# Side-chain requirements of a minibinder against dUTPase

The target is dUTPase, possibly a single domain of it, with the sequence: MNIAKLFKMQKEFDVRVLEDKELSWAGTFQSRILAFIDEVAECMKEWRGFKFWSENTKPRTYVRENCPDCAKKGYRRGNPPVDEKLGTHGLGNHWYYCEKCAGYLVVDKNPLLEEYVDGLHFAISLCIHTGVKVNLPVAIYCDNVTEQFLEIYSLAVRLKEDPTPLNADVLLSHYLGLGEMLSFKLEEIERAYIEKNQVNHLRQDNGY

The starting design is a helical minibinder of 65 residues: DRKEEKAYKLLKVFLRYVGDYSDEELKKYSLEIIEKNKDEILKILKKSKSIFSSYEKLYEIVKKA

Here is the predicted structure of the unmutated complex.
């Protein structure tokens, strides 16, 4: 994982948002801590392991959804594209193709990874604010996932009281430790991060 | 010991800011680096020790250096 690339990408987006909204790093700091905590909680909700009262505590790592690009065209399973001149879909001389789903009309998602990556954006944003310079990622972890989440929440609240680059780097190091404990590969984290950054820029392009 | 290994990872992060050490410099560091920076590391750990169990193990290691 190229952490320096992610820092650069995140800084470019954060500066853009602050400029577009006429806000400051200082004026948004506590809100970014809360947004981080919110995304960590969403990641915890997809992890499910704290639900001692439930019969199903397995992490949600797989869901199948309609392909968003095909859905914009009105195509989905149950109503696929049809080229009557060329025969049935997938059996004629030509194949329907979608760059996102390869024509299957569905995409598979990992909700746990998606929420984890959302939290990583805010963790890096907090590191940028405090002046963290990270050359190599360090993963630090507790004895179990429950303790890891609790430690991350404590580190986030601590950053409000003592906003040093050391404390932000320790927060990021524990957040990366969580990713390792959730069995994410660094390559898939990086890929999902880059995709989300592109979506965030597109949302900002649309005004708002 | 896994707790000790984690404490040394945390120490590496601390030394990025206490002594402005690069990760390359820390591959070669000795007890002398810990001793040189001991008082500042202990000051930081004391400030946060009651919150994080991993800070207690690091405090023990650094105090003995």
């Amino acid at each position: 994982m190229n952490i320096a690339k992610l820092f650069k990408m995140q800084k470019e987006f954060d500066v853009r948002v602050l400029e577009d909204k006429e806000l400051s790093w200082a004026g948004t700091f506590q809100s970014r801590i809360l947004a981080f905590i919110d995304e960590v909680a969403e990641c915890m909700k997809e992890w499910r392991g704290f639900k001692f009262w439930s019969e199903n505590t397995k992490p949600r790592t797989y869901v199948r959804e309609n392909c968003p690009d095909c859905a914009k065209k009105g195509y989905r399973r149950g109503n696929p594209p049809v080229d009557e001149k060329l025969g049935t879909h997938g059996l004629g001389n030509h194949w329907y193709y979608c760059e996102k789903c390869a024509g299957y009309l569905v995409v598979d998602k990992n909700p746990l990874l998606e929420e984890y990556v959302d939290g990583l954006h805010f963790a890096i944003s907090l590191c940028i604010h405090t002046g963290v310079k990270v050359n190599l990622p360090v993963a630090i972890y507790c004895d179990n996932v429950t303790e890891q989440f609790l430690e991350i929440y404590s580190l986030a609240v601590r950053l409000k009281e003592d906003p040093t680059p050391l404390n932000a780097d320790v927060l990021l190091s524990h957040y990366l430790g969580l990713g390792e404990m959730l069995s994410f590969k660094l390559e898939e984290i990086e890929r999902a991060y880059i995709e989300k950054n592109q979506v965030n820029h597109l949302r900002q392009d649309n005004g708002y | 010991d896994r707790k000790e290994e984690k404490a040394y990872k945390l120490l590496k992060v601390f030394l990025r800011y206490v002594g402005d050490y690069s990760d390359e410099e820390l591959k070669k560091y000795s007890l002398e680096i810990i001793e040189k920076n001991k008082d500042e590391i202990l000051k930081i750990l004391k400030k946060s020790k009651s919150i994080f169990s991993s800070y207690e193990k690091l405090y023990e290691i650094v105090k003995k250096a």

The site combines a target loop, including L136, V138 and I140, with a helical surface bearing E151, R158, L166, D169 and V170. The binder's first helix spans both through K6, K9, L10, V13, F14, R16 and Y17. Its second helix reaches the loop through D23, while I44, S48, F52 and Y55 meet the helical surface. Throughout, residues numbered up to 65 belong to the binder, and those above 130 to the target.

All structures and binding effects described here are computed, and experiments would be needed to confirm them. Each round alters the working design, meaning the best one so far, and is judged against it.

## The first helix and the contacts with the target's helices

Round 1 combines V13H and S53R. V13, in the first helix, rests against target V138 and D169, while S53, in the fourth, only grazes E151. The pair is predicted to weaken binding greatly. The variant has no reliable placement on the target, so its contacts cannot be read. A larger, more polar histidine may fit poorly in the valine's space, but its effect cannot be separated from that of the arginine.

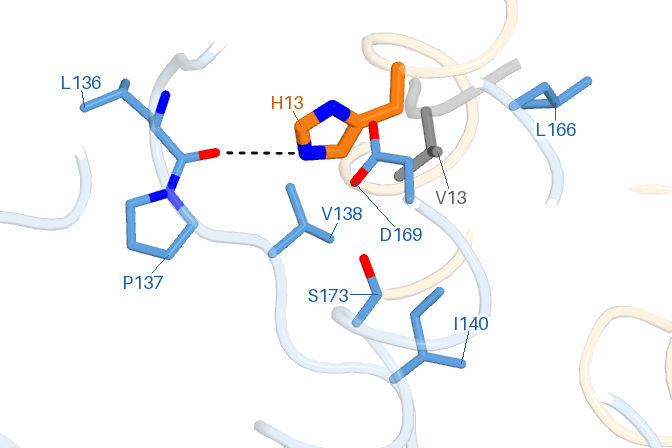
V13H near target V138, I140 and D169, with the old side chain in gray, the new one in orange and target residues in blue. In every panel, a dashed line is a polar contact in that particular model; the text goes by what most predictions agree on, which may be fewer bonds.

Round 2 evaluates Y55I, which replaces a fourth-helix tyrosine lying against target V170. The substitution hurts predicted binding. I55 makes no lasting contact, and its neighbours rearrange: I51 gains R158 and F52 gains V170, but F52 leaves E151 and S154, and I44 leaves L166. The shorter, branched isoleucine probably cannot span the gap that the aromatic ring fills.

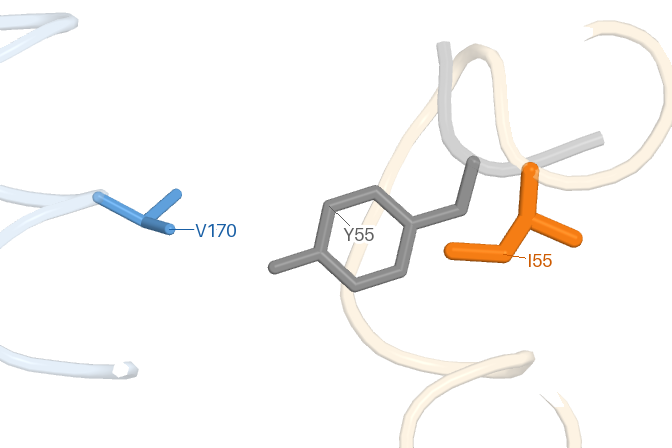
Y55I beside target V170.

Round 3 introduces R16F and Y17E. R16 forms a salt bridge with target D169 and a hydrogen bond to the L136 backbone, while Y17 lies against P165, L166 and D169 and hydrogen-bonds to that same aspartate. Should both be adopted, the target is expected to be held far more weakly. No dependable complex emerges. The pair removes two partners of D169 and sets a negative charge near it, a plausible cause, although neither substitution is tested alone.

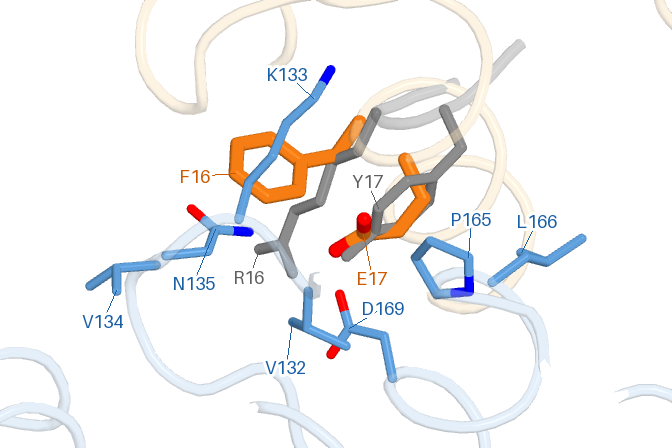
R16F and Y17E with target K133, N135, P165, L166 and D169.

Round 4 pairs V13P, at the valine touching target V138 and D169, with K47E, at a third-helix lysine that just brushes R158. Together they sharply weaken modelled binding, and the binder finds no well-defined position. Proline lacks the amide hydrogen that a helix needs, so distortion of the first helix is a likely explanation, though the charge reversal may contribute.

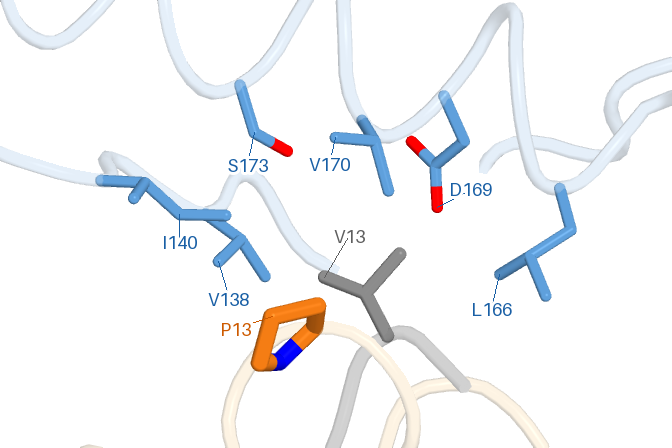
V13P among target V138, I140, L166, D169 and V170.

Round 5 evaluates F52Y, at a fourth-helix ring that sits against target E151, S154 and L155. The substitution neither helps nor hurts predicted binding appreciably, and F52 is retained. Y52 keeps the same packing and adds a hydrogen bond to the S154 backbone. That bond may only repay the cost of taking the hydroxyl out of water.

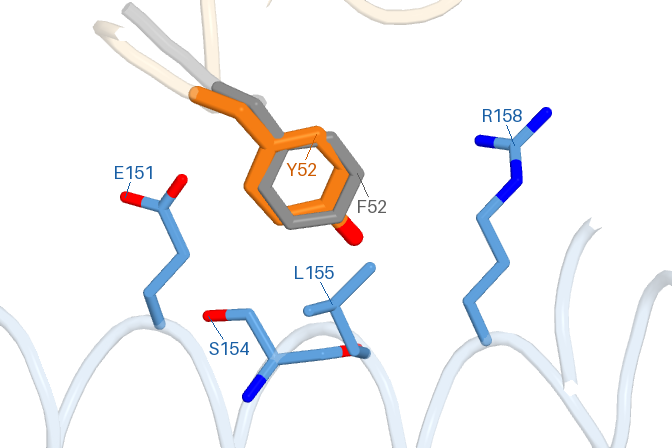
F52Y with target E151, S154, L155 and R158.

Round 6 makes I51S in the loop before the fourth helix, where the isoleucine has only marginal contact with target E151 and R158. Should it be adopted, the target is expected to be held more weakly. S51 has no stable partner, I44 loses L166 and F52 loses S154, although R2 now reaches D143. The isoleucine may therefore matter chiefly as a hydrophobic support for its neighbours.

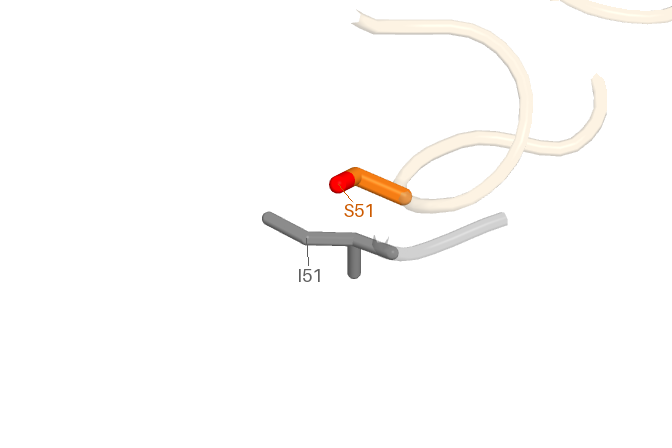
I51S, with the earlier binder superimposed on the new pose and no target residue near enough to draw.

## The target loop and the edges of the site

Round 7 combines L10F and D23E. L10 nestles against target I140 and V170, and D23 touches L136 and hydrogen-bonds to its backbone. The pair is predicted to weaken binding greatly. F10 keeps only I140, E23 merely skims N135, and the distant F52 loses E151, S154 and L155. Both replacements are larger than the originals, and either might prop the binder away from the surface.

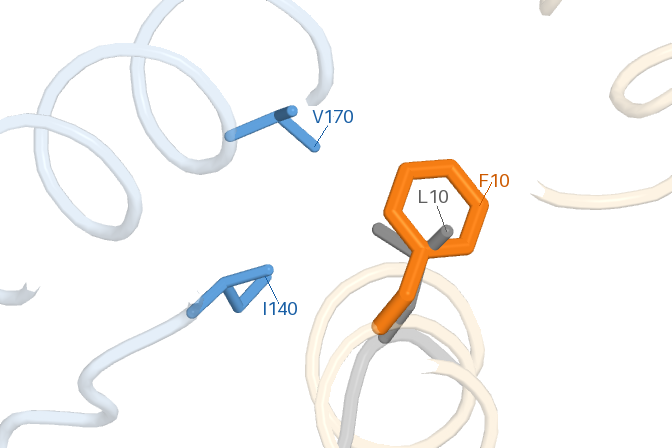
L10F beside target I140 and V170.

Round 8 evaluates R2K together with R16K. R2 lightly touches target Y141, while R16 engages D169 and the L136 backbone. The pair helps predicted binding, and this variant replaces the starting sequence as the working design. K2 rests against D143. K16 preserves the D169 salt bridge but now lies along K133 and N135, hydrogen-bonding to both backbones, and its own backbone also bonds to K133. Elsewhere, K6 gains a salt bridge with E151, along with packing and a hydrogen bond at H174. Lysine's compact charged tip may fit this stretch of loop better than arginine's broad one, though the gain belongs to the two substitutions jointly.

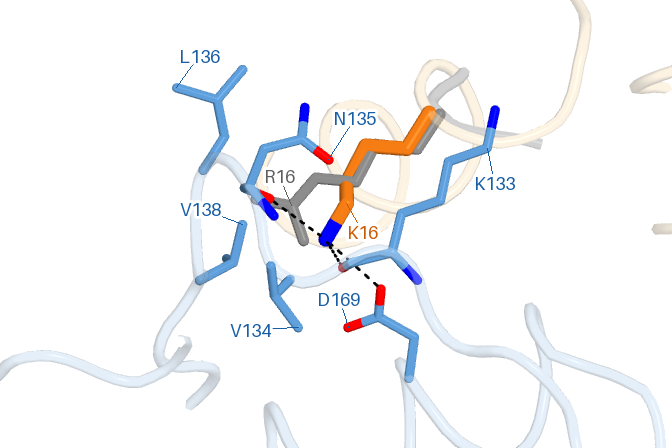
R16K with target K133, N135, L136 and D169.

Round 9 makes K47Y, at a lysine that in the working design forms a salt bridge with target D162. Should it be adopted, the target is expected to be held about equally tightly, so K47 stays. Y47 leans on R158 instead, and K6 loses its hydrogen bond to H174. Packing a ring against arginine appears to be a roughly even trade for the ion pair.

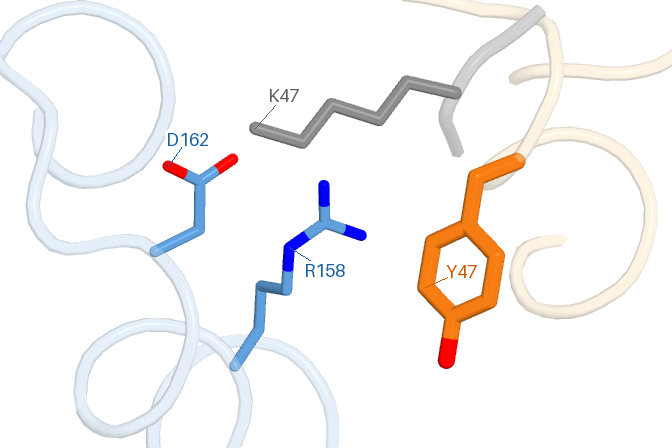
K47Y near target R158 and D162.

Round 10 introduces K27V in the second helix, where the lysine lies against target L136. The substitution greatly weakens computed binding. V27 has no persistent contact, and the binder shifts. K2 and K16 gain hydrogen bonds to the backbones of D143 and L136, respectively, and K9 meets A139, but K6 loses E151 and H174. Lysine's long aliphatic stem probably provides reach that valine lacks, and valine is also less suited to a helix.

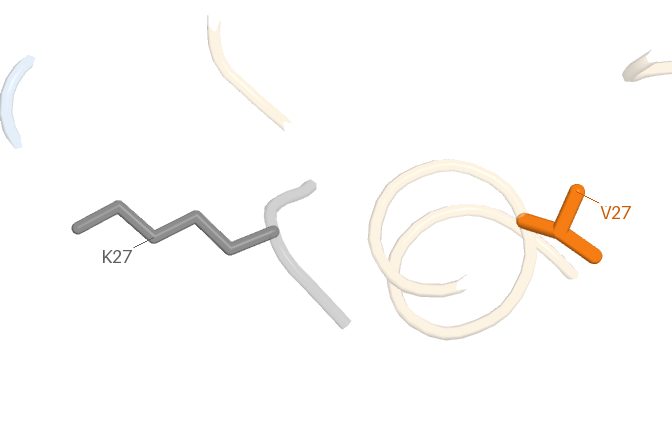
K27V, with the earlier binder overlaid on the new pose and no target residue within drawing range.

## The first helix along the loop

Round 11 evaluates K16L, replacing the lysine that links target D169 to the backbone at K133 and N135. The substitution severely hurts predicted binding, leaving no trustworthy bound arrangement. A leucine side chain can form neither the salt bridge nor the hydrogen bonds. Because it is made alone, this change suggests that position 16 needs a positively charged donor, which also fits the result with F16 in round 3.

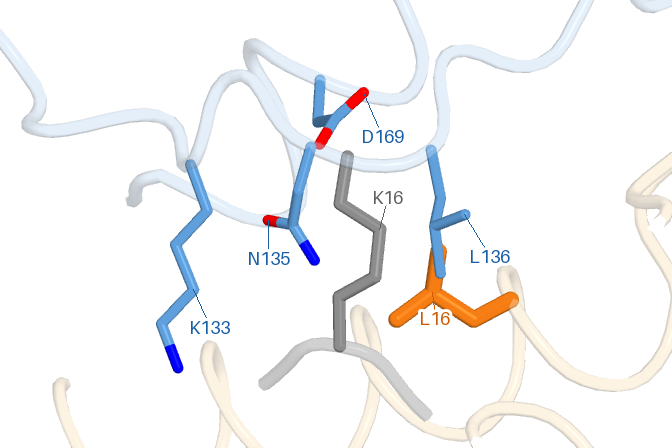
K16L, with the variant placed on the earlier design's pose beside target K133, N135, L136 and D169.

Round 12 combines K9M and G19Q. K9 runs across target V138 and I140 and hydrogen-bonds to the A139 backbone, whereas G19, in the loop after the first helix, has no regular target partner. Should both be adopted, the target is expected to be held far more weakly. The complex cannot be modelled with confidence. Methionine keeps a long stem but lacks the donor, and glutamine may strain a turn that relies on glycine's flexibility. Either could be responsible.

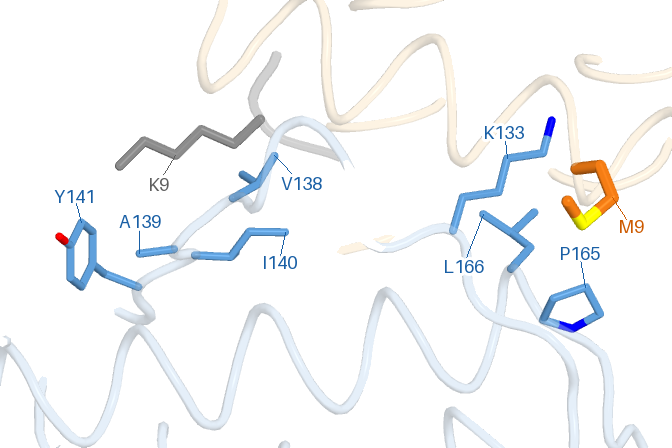
K9M, with the variant placed on the earlier design's pose and target residues including V138, A139, I140 and Y141.

Round 13 makes V13F alone, at the valine seated against target V138 and D169. The substitution is predicted to weaken binding greatly, and no convincing placement remains. Since phenylalanine is also hydrophobic, size is the likely difficulty. Together with the histidine and proline variants, this points to a confined space that needs a small side chain on an intact helix.

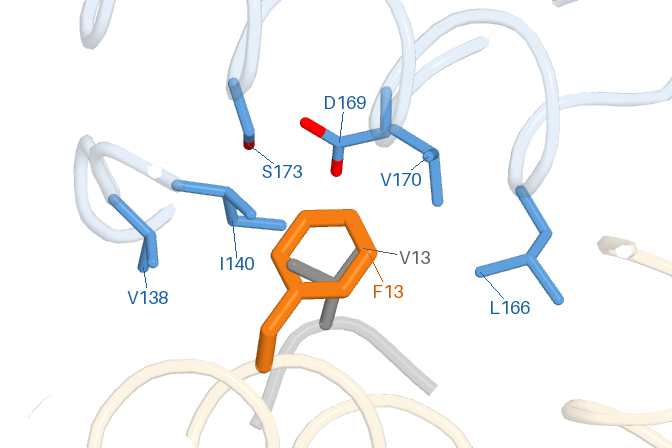
V13F among target V138, I140, D169, V170 and S173.

Round 14 evaluates K9Y with F14Y. K9 contacts the target loop from V138 to I140, and F14 covers L166. The pair badly hurts modelled binding, and the new contacts are too uncertain to describe. As in round 12, the lysine that bonds to A139 is gone, while the added hydroxyl at position 14 may be unwelcome in a nonpolar contact. Their separate effects remain unknown.

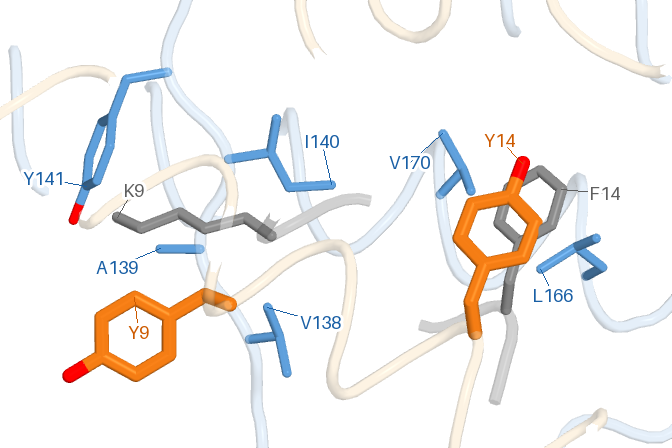
K9Y and F14Y with target V138, A139, I140 and L166.

Round 15 pairs L10F, at the leucine against target I140 and V170, with K16R, at the lysine engaging K133, N135 and D169. Should both be adopted, the target is expected to be held much more weakly. F10 touches I140, V170 and H174, while K6 loses H174 and E151. R16 keeps D169 but returns to the L136 backbone, giving up K133 and N135. Both variants containing F10 fare poorly, which suggests that the ring is too bulky, although it is never tested alone.

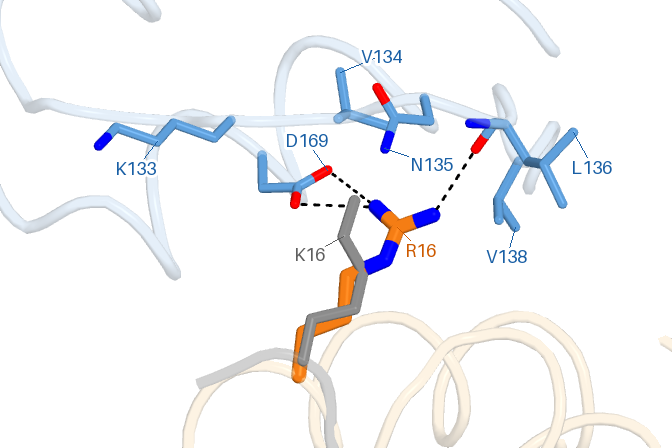
K16R with target K133, N135, L136 and D169.

Round 16 makes K6R, at a lysine that touches target I140, pairs with E151, and both packs against and hydrogen-bonds to H174. The substitution leaves predicted binding essentially unchanged, and K6 is kept. R6 lies along I140, Y141 and C142, bonds to the Y141 backbone and forms a salt bridge with D143. With an acidic partner available in either direction, this position seems to accept either long, positive side chain.

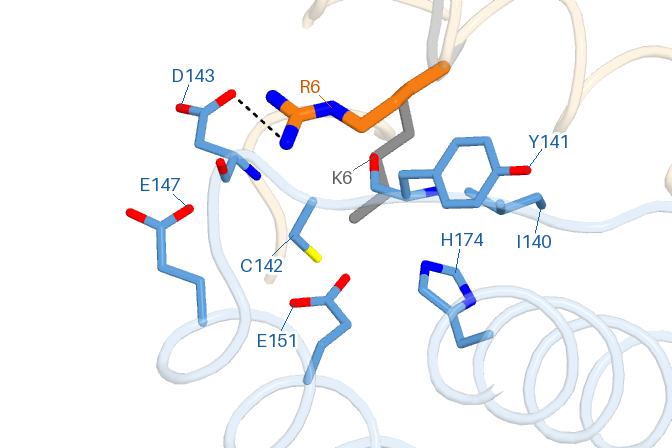
K6R among target I140, Y141, D143, E151 and H174.

## Around target N135 and L136

Round 17 evaluates K12I, at a first-helix lysine that scarcely reaches target V138. The substitution helps predicted binding and joins K2 and K16 in the working design. I12 packs against both L136 and V138. A branched hydrocarbon probably covers these nonpolar loop residues better than a flexible, charged side chain, and no polar contact with the target is sacrificed at this position.

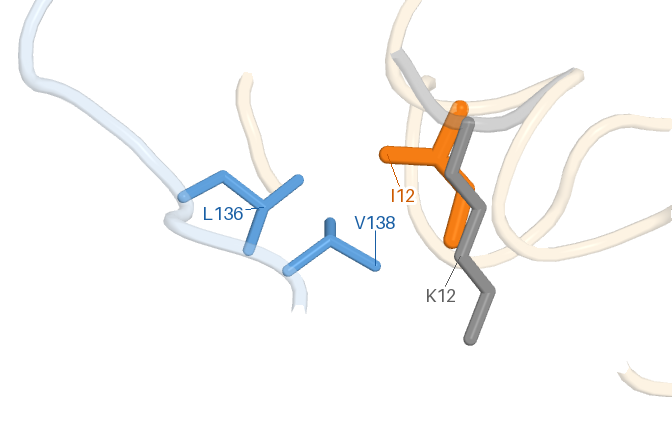
K12I beside target L136 and V138.

Round 18 makes D23N, at the second-helix aspartate that now hydrogen-bonds to target N135. Should it be adopted, the target is expected to be held far more weakly. N23 keeps no consistent contact, and the binder moves: V13 leaves V138, and L26 and K27 leave L136. New contacts of K9 with A139, D20 with K133 and Y29 with T164 do not compensate. Asparagine is close to aspartate in size, so the carboxylate's charge or accepting ability probably matters. Glutamate's showing in round 7 hints that length matters too, although L10F accompanied it.

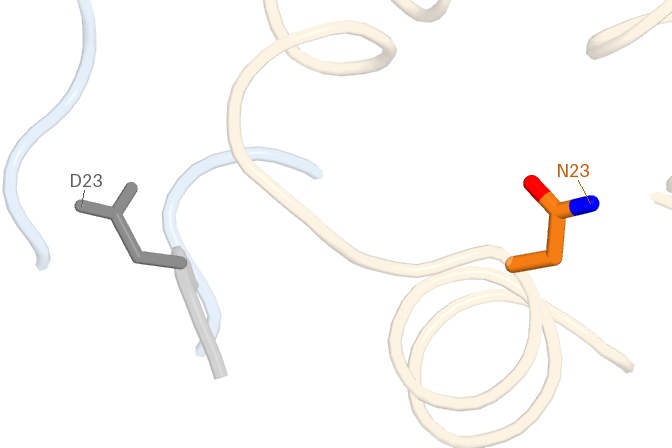
D23N, with the earlier binder superimposed on the new pose and no target residue close enough to show.

## The interface as a whole

The best design is that of round 17, which carries R2K, K12I and R16K and is predicted to bind far better than the starting design.

Its sequence is: DKKEEKAYKLLIVFLKYVGDYSDEELKKYSLEIIEKNKDEILKILKKSKSIFSSYEKLYEIVKKA

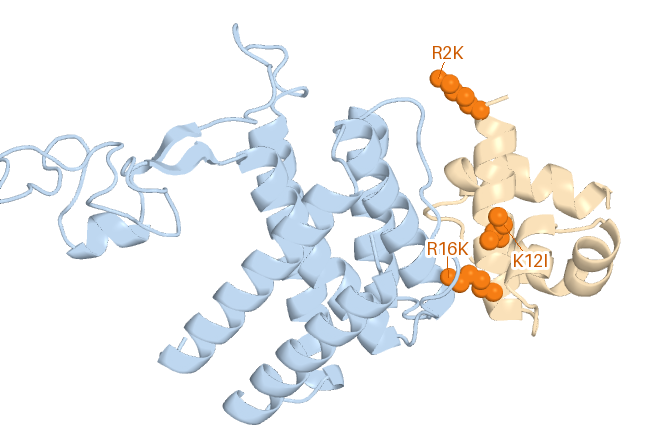
The final complex, with the target in pale blue, the binder in pale orange and the side chains changed by R2K, K12I and R16K as orange spheres.

The predictions favor a first helix that matches both the polar and the nonpolar parts of this site. K16 and Y17 link target D169 to the loop backbone around K133, and K9 bonds to the backbone at A139. Between them, modestly sized hydrophobic residues, L10, I12 and V13, cover target L136, V138, I140 and V170, with F14 on L166. Beyond this helix, the favored side chains are aspartate at 23 facing N135, a long stem at 27 against L136, isoleucine at 51 and an aromatic ring at 55 reaching V170. There is more freedom at 6 (lysine or arginine), 47 (lysine or tyrosine) and 52 (phenylalanine or tyrosine).

The predictions argue most clearly against bulk at 13, a nonpolar residue at 16, a neutral amide at 23, and shorter side chains at 27, 51 and 55. On the less certain evidence of paired substitutions, they also disfavor proline in the first helix, phenylalanine at 10, an acid at 17 beside target D169, and loss of the lysine at 9.